Designing a minibinder for a DUF2299 domain-containing protein

A loop methionine is the most distinctive residue of this site on the target, a DUF2299 domain-containing protein from the TACK group. The first and third helices of a 90-residue minibinder both rest against it. All structures and binding changes here come from computation, not measurement.

Target sequence: MAIIKLLLSILDKEGFTLIGFYPPGELSEEVKKLVVKAFPMSASGGEIVKFKQMDLNFVGCTLRLTGEKPRQGIASLVAITDDEREVSRVESGILKVAESISSSDMTAERLRDLLPDVFKFLSAYRVKEGEVEGKDKGALDKAVERGRGFF

Starting binder, the initial working design: PTEEDEREADELIEQAARKAFRLRRRLEREGGLTPELERMARELRAFVRRWRRGELSYKEKMKLLADANLLIYDVEDALAEVERERRRRQ

The two are predicted to dock like this:
């Protein structure tokens, strides 16, 4: 399973901003320009983002962060994979992440701090004949709780 | 910005404008509008009119696009809430 990068972007009154990514390292200017595409017109909270560019597959969803005041902004969490066959699996994993995030008072800053845990979850995530292994989801839920820390 | 950047911005704003037009008509057609929903309908119309007047710099286009996306998402959330209330009512 080859998720290469995880991107976190936000759309608010200041515009479109890439606020974090994981793993750390360099991010090409071409990828940074794609931040606008992380917010498709058909999207609302929980809507799927999918597109292909530069021989890479971008799979994610938009998120309405409940730790933010209503109408302050929308986040978008996008995973990049170079294997087209992984798109469906990554999509399913992203939706599970969205479920975990929507059940907590998440802020953009907190979600940015959780990118390593989200990346680990998505990298290990498997779909098994229409069912997801609950153990991996439980670990993600605990990471979300710990990401708030003694929070 | 490159000519490709301008073309992409134009495409995205045009998509937003078409969706804004449809959402505004839906808000006005459905009736039962609260003052908030009526304000949203006016904002959608203002966005479409602003885009169609033209003469926007690239920076102005990007700001318009971001504002339009936020408005569209808010309108969709509001409409989803109206639909949920309708279904909960017996």
């Amino acid at each position: 399973m080859a998720i290469i990068k995880l991107l976190l972007s936000i759309l608010d009154k200041e515009g479109f901003t890439l606020i974090g990514f994981y793993p750390p390292g360099e991010l090409s200017e071409e990828v940074k320009k794609l931040v606008v595409k992380a917010f498709p017109m058909s999207a609302s909270g929980g809507e799927i983002v999918k597109f292909k560019q530069m021989d890479l597959n971008f799979v994610g969803c938009t998120l309405r962060l409940t730790g933010e005041k209503p109408r302050q902004g929308i986040a978008s969490l996008v995973a990049i994979t170079d294997d087209e066959r992984e798109v469906s699996r990554v999509e399913s994993g992203i939706l599970k992440v969205a479920e975990s995030i929507s059940s907590s008072d998440m802020t953009a800053e907190r979600l940015r701090d959780l990118l390593p845990d989200v990346f680990k979850f998505l990298s290990a995530y498997r779909v098994k004949e229409g069912e997801v292994e609950g153990k991996d989801k439980g670990a993600l839920d605990k990471a979300v709780e710990r990401g708030r820390g003694f929070f | 910005p490159t000519e490709e950047d301008e073309r992409e911005a134009d495409e995205l704003i045009e998509q937003a404008a078409r969706k804004a037009f449809r959402l505004r008509r839906r808000l006005e057609r459905e009736g039962g509008l609260t003052p908030e929903l009526e304000r949203m309908a006016r904002e959608l119309r203002a966005f479409v009119r602003r885009w169609r007047r033209g003469e926007l710099s690239y920076k102005e286009k990007m700001k318009l696009l971001a504002d339009a996306n936020l408005l569209i998402y808010d309108v969709e959330d509001a409409l989803a809430e109206v639909e949920r209330e309708r279904r909960r009512r017996q």

Problem: Binder A16 touches that methionine, M41, while binder L70 lies against target L11 and D12. Describe how a design with A16->L and L70->F binds compared with the working design.

Solution: It is predicted to bind far more weakly, and both changes are dropped. No reliable bound structure emerges. Crowding by the larger side chains is plausible, but neither can be singled out.

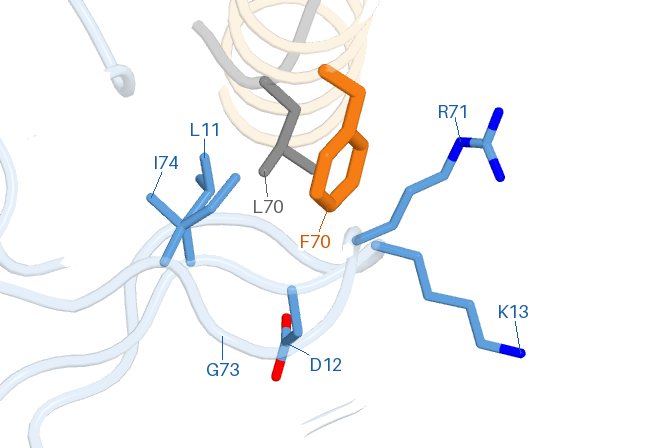
L70->F, with the old side chain gray, the new one orange, and target residues including L11, D12 and R71 blue. Here and below, any dashes link polar atoms that lie close in one sampled model; some don't hold up in repeat predictions, and the text doesn't count them.

Problem: Binder L65, on helix 3, rests against target F16. Describe the change in predicted affinity from L65->F.

Solution: Predicted affinity falls, so leucine stays. The ring keeps F16 and reaches target V36, and binder E8 gains a salt bridge to target K37. These added contacts do not explain the loss.

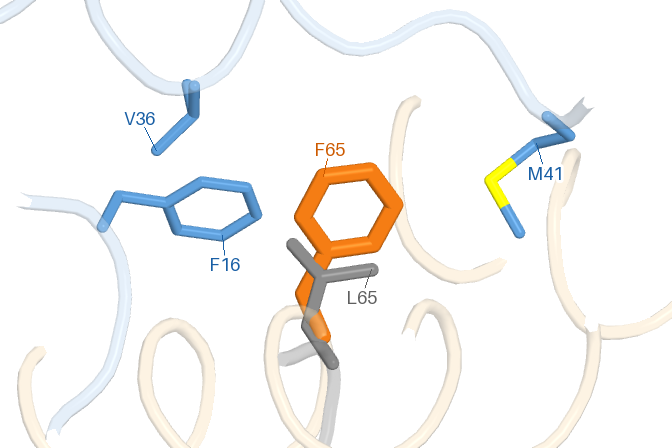
L65->F beside target F16, V36 and M41.

Problem: Binder N69, on helix 3, touches target L11 and M41. Is N69->H predicted to improve on the working design?

Solution: Yes, it is a predicted improvement and is carried forward. Histidine keeps both neighbours, adds target F16 and F39, and hydrogen-bonds to the F39 backbone. Binder L12 also meets target V36. A flat ring probably fills this hydrophobic patch better than a small amide.

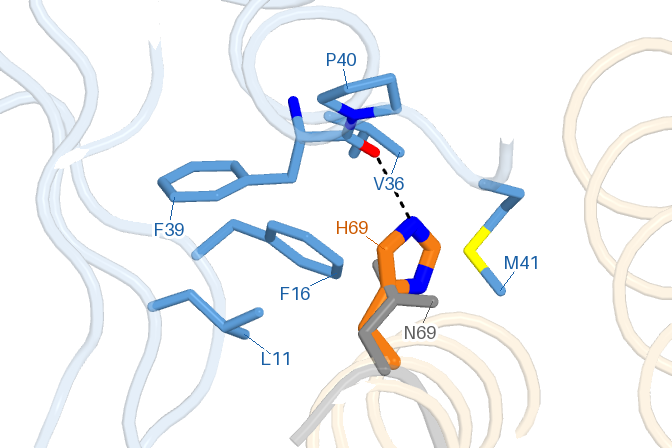
N69->H among target L11, F16, F39 and M41.

Problem: Binder D5, on helix 1, lies against target K33 and forms a salt bridge with it; binder L65 touches target F16. If we make D5->E and L65->Y, do we lose affinity?

Solution: Yes, modelled affinity falls, and neither is kept. E5 retains the salt bridge and Y65 adds target M41. Binder K63 gains a hydrogen bond to the target K13 backbone, but binder K19 loses its bond to the M41 backbone and binder A66 leaves target G15. The two changes cannot be separated here.

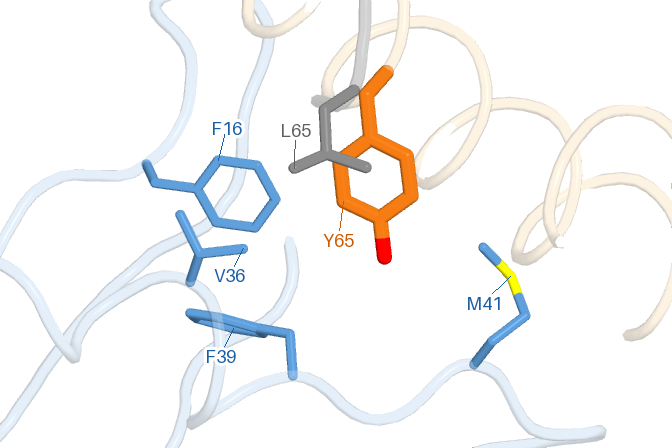
L65->Y with target F16, V36, F39 and M41.

Problem: Binder H69 contacts target L11, F16, F39 and M41 and bonds to the F39 backbone. Is H69->Y expected to enhance or reduce affinity?

Solution: It is expected to enhance it, and Y69 joins the working design. Tyrosine keeps the same neighbours, here without the hydrogen bond, which suggests that the larger ring's fit matters more than that bond. Among other shifts, binder Q15 reaches M41 and binder Y73 reaches L11.

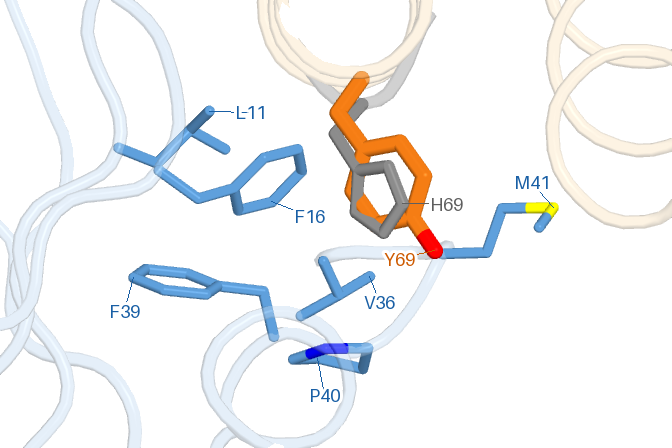
H69->Y among target L11, F16, F39 and M41.

Problem: Binder I72, on helix 3, leans on target M41. Describe how the I72->Y design binds compared with the working design.

Solution: It is computed to bind more weakly, so isoleucine remains. Tyrosine adds target S42, and hydrogen bonds appear elsewhere, but binder Q15 and K19 lose hold of M41. The ring may disturb how helix 1 meets this loop.

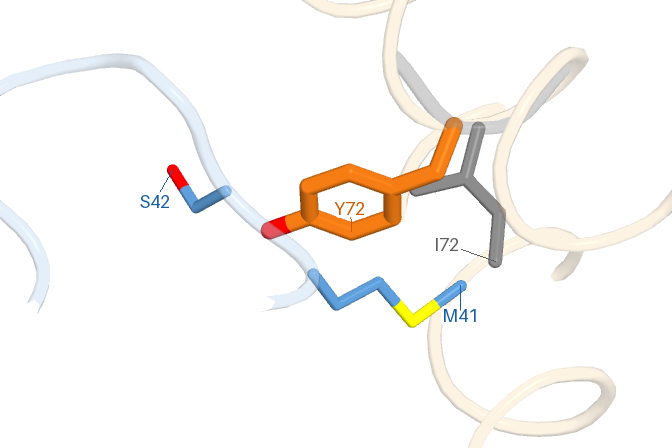
I72->Y next to target M41 and S42.

Problem: Binder E8, on helix 1, has no stable partner on the target. Binder Y73, on helix 3, touches target L11, S42, A43 and I74 and hydrogen-bonds to the P40 backbone. Are E8->I and Y73->F together predicted to be an improvement?

Solution: Yes, predicted binding improves, and both are kept. I8 only grazes target L34, K37 and Q53. F73 gives up the P40 bond, adds target F39 and M41, and bonds through its own backbone to target R64. Binder L12 settles against K37 and M41. This design alone cannot divide the credit.

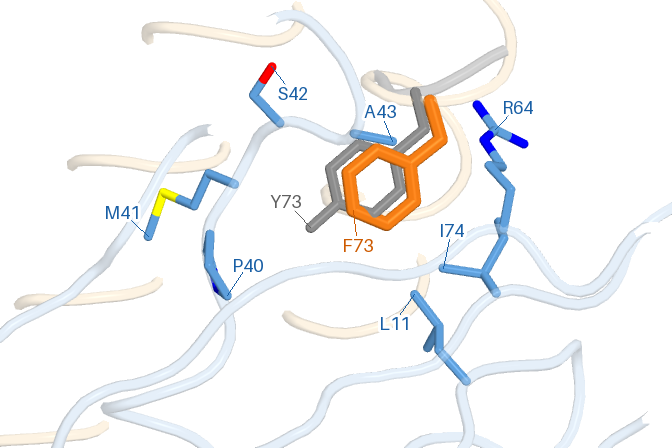
Y73->F with target L11, P40, M41, A43, R64 and I74.

Problem: Binder F73 sits among target L11, F39, M41, S42, A43 and I74. If we make F73->K, do we lose affinity?

Solution: Yes, predicted affinity falls sharply, and F73 stays. Lysine retains only A43 and I74 and brings its positive charge near target R64 and R71. Lost hydrophobic contact and charge repulsion probably both contribute.

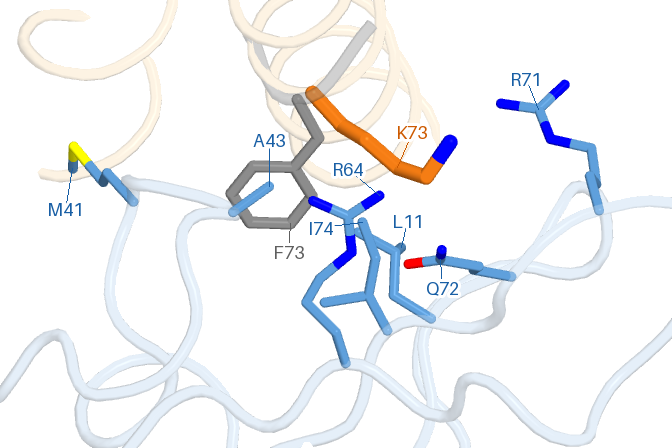
F73->K near target A43, R64, R71 and I74.

Problem: Binder D77, on helix 3, forms a salt bridge with target R64. Is D77->E expected to enhance or reduce affinity?

Solution: It is expected to do neither, and aspartate is retained. The longer glutamate only brushes R64, so this salt bridge may contribute little, or a nearby negative charge may suffice.

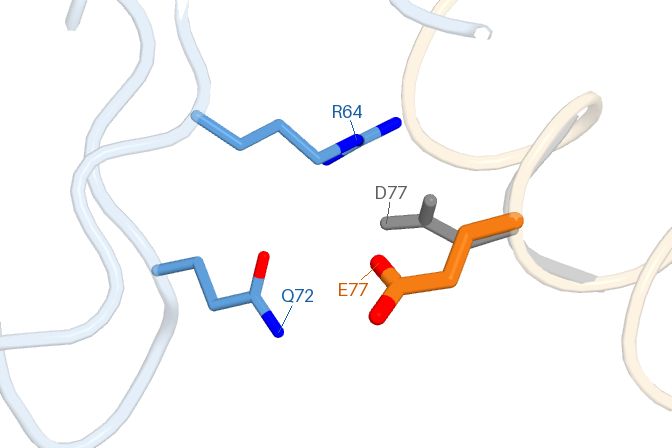
D77->E with target R64 and Q72.

Problem: Binder L65 rests against target F16. Describe how a design with L65->Y alone binds compared with the working design.

Solution: It is predicted to bind far more weakly and is set aside. Tyrosine adds target V36 and M41 and hydrogen-bonds to the F39 and M41 backbones. However, binder L12 trades target K37 and M41 for V36, and binder A66 leaves target G15. The ring may win its contacts at the expense of the surrounding fit.

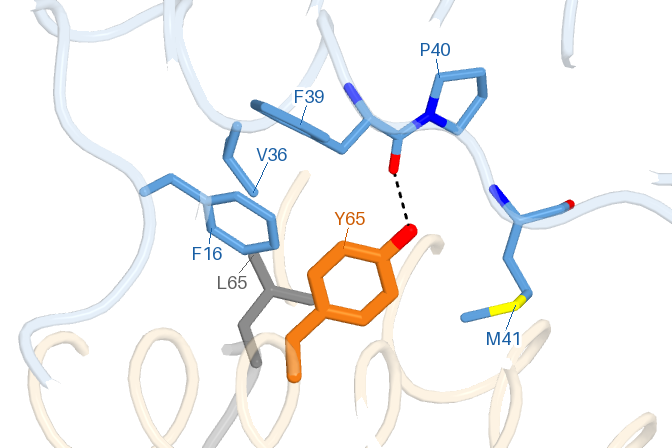
L65->Y beside target F16, V36, F39 and M41.

Problem: Binder F73 occupies the pocket lined by target L11, F39, M41, S42, A43 and I74. Describe the change in predicted affinity from F73->Y, with binder I8 left in place.

Solution: Predicted affinity falls steeply, so phenylalanine stays. Tyrosine regains the hydrogen bond to the target P40 backbone but loses F39 and the backbone bond to target R64. Its hydroxyl probably keeps the ring from seating as well. This isolated reversal suggests that Y73->F contributes much of the gain seen when it is paired with E8->I.

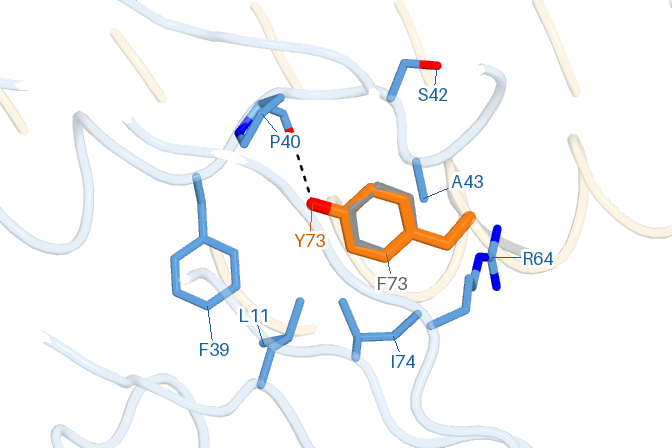
F73->Y among target L11, F39, P40, A43, R64 and I74.

Problem: Binder E76, on helix 3, touches target S42 and hydrogen-bonds to it and to the A43 backbone. Is E76->K predicted to improve on the working design?

Solution: No, it is a predicted step backward, so glutamate stays. Lysine touches A43 but makes neither bond, and binder L12 and K19 lose contacts with target M41. The loop probably prefers a hydrogen-bond acceptor here, a role that lysine's charged amine cannot fill.

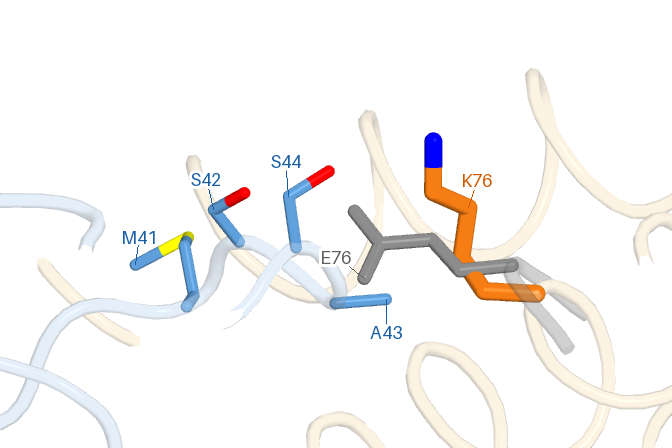
E76->K beside target M41, S42, A43 and S44.

Problem: Binder M62, on helix 3, lies against target V36. If we make M62->L, do we lose affinity?

Solution: No, modelled affinity is roughly unchanged, and the working design keeps methionine. The shorter leucine leaves V36 and only skims target F16, but binder L12 and L65 now meet V36, which may compensate.

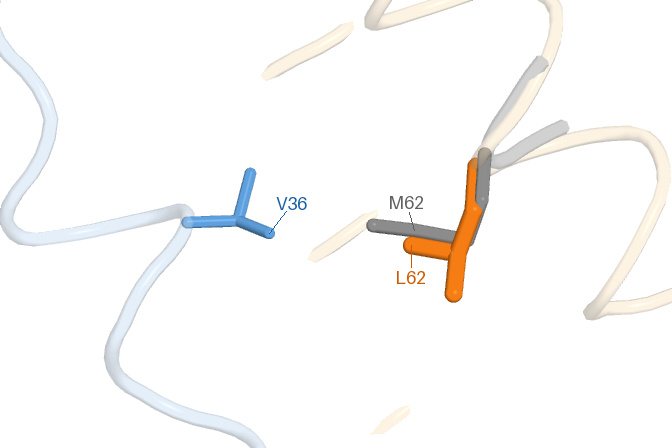
M62->L near target V36.

Problem: Binder L65 contacts target F16. With binder I8, Y69 and F73 now present, is L65->F expected to enhance or reduce affinity?

Solution: It is expected to reduce it greatly, and leucine remains. The complex is too uncertain to read contacts from. Every design with a ring at this position fares worse, which suggests limited room.

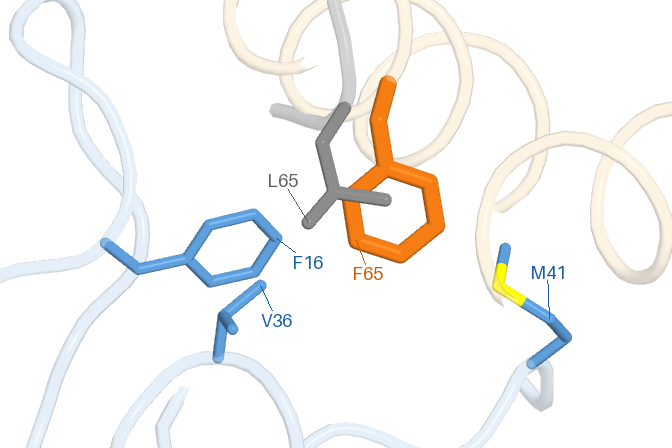
L65->F with target F16, V36 and M41.

Problem: Binder A16, on helix 1, touches target M41. Describe how the A16->F design binds compared with the working design.

Solution: It is predicted to bind far more weakly, so alanine stays. No dependable binding arrangement emerges, just as in the design containing A16->L. The space beside M41 probably fits only a small side chain.

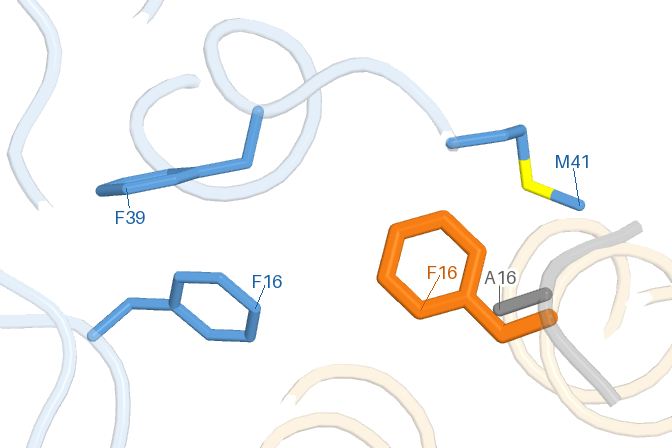
A16->F near target F16, F39 and M41.

The best design overall carries E8->I, N69->Y (by way of histidine) and Y73->F. It is predicted to bind far better than the starting binder, and its interface is modelled with confidence.

Final binder: PTEEDERIADELIEQAARKAFRLRRRLEREGGLTPELERMARELRAFVRRWRRGELSYKEKMKLLADAYLLIFDVEDALAEVERERRRRQ

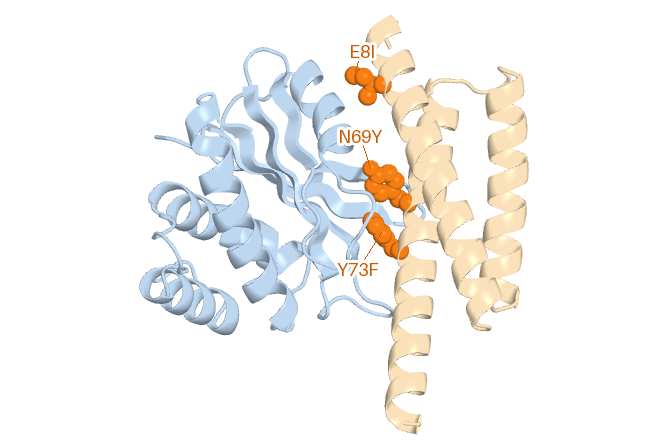
The whole final complex, with the target pale blue, the binder pale orange, and side chains that differ from the start as orange spheres.

For this target, the predictions favor a hydrophobic core carried by two rings on binder helix 3: tyrosine at 69, against target L11, F16, F39 and M41, and phenylalanine at 73, between target L11, I74 and the M41 loop. Around them they favor more compact binder side chains, with L65 on target F16, and A16 and I72 on target M41. Binder L12, Q15 and K19 complete the hold on that methionine.

At the polar edge, the predictions favor glutamate at binder 76, hydrogen-bonding to target S42 and the A43 backbone. Binder 77 tolerates either acidic residue, and 62 either methionine or leucine. They disfavor bulk at binder 16, rings at 65 or 72, tyrosine at 73, and lysine at 73 or 76, even where the new side chain adds contacts of its own.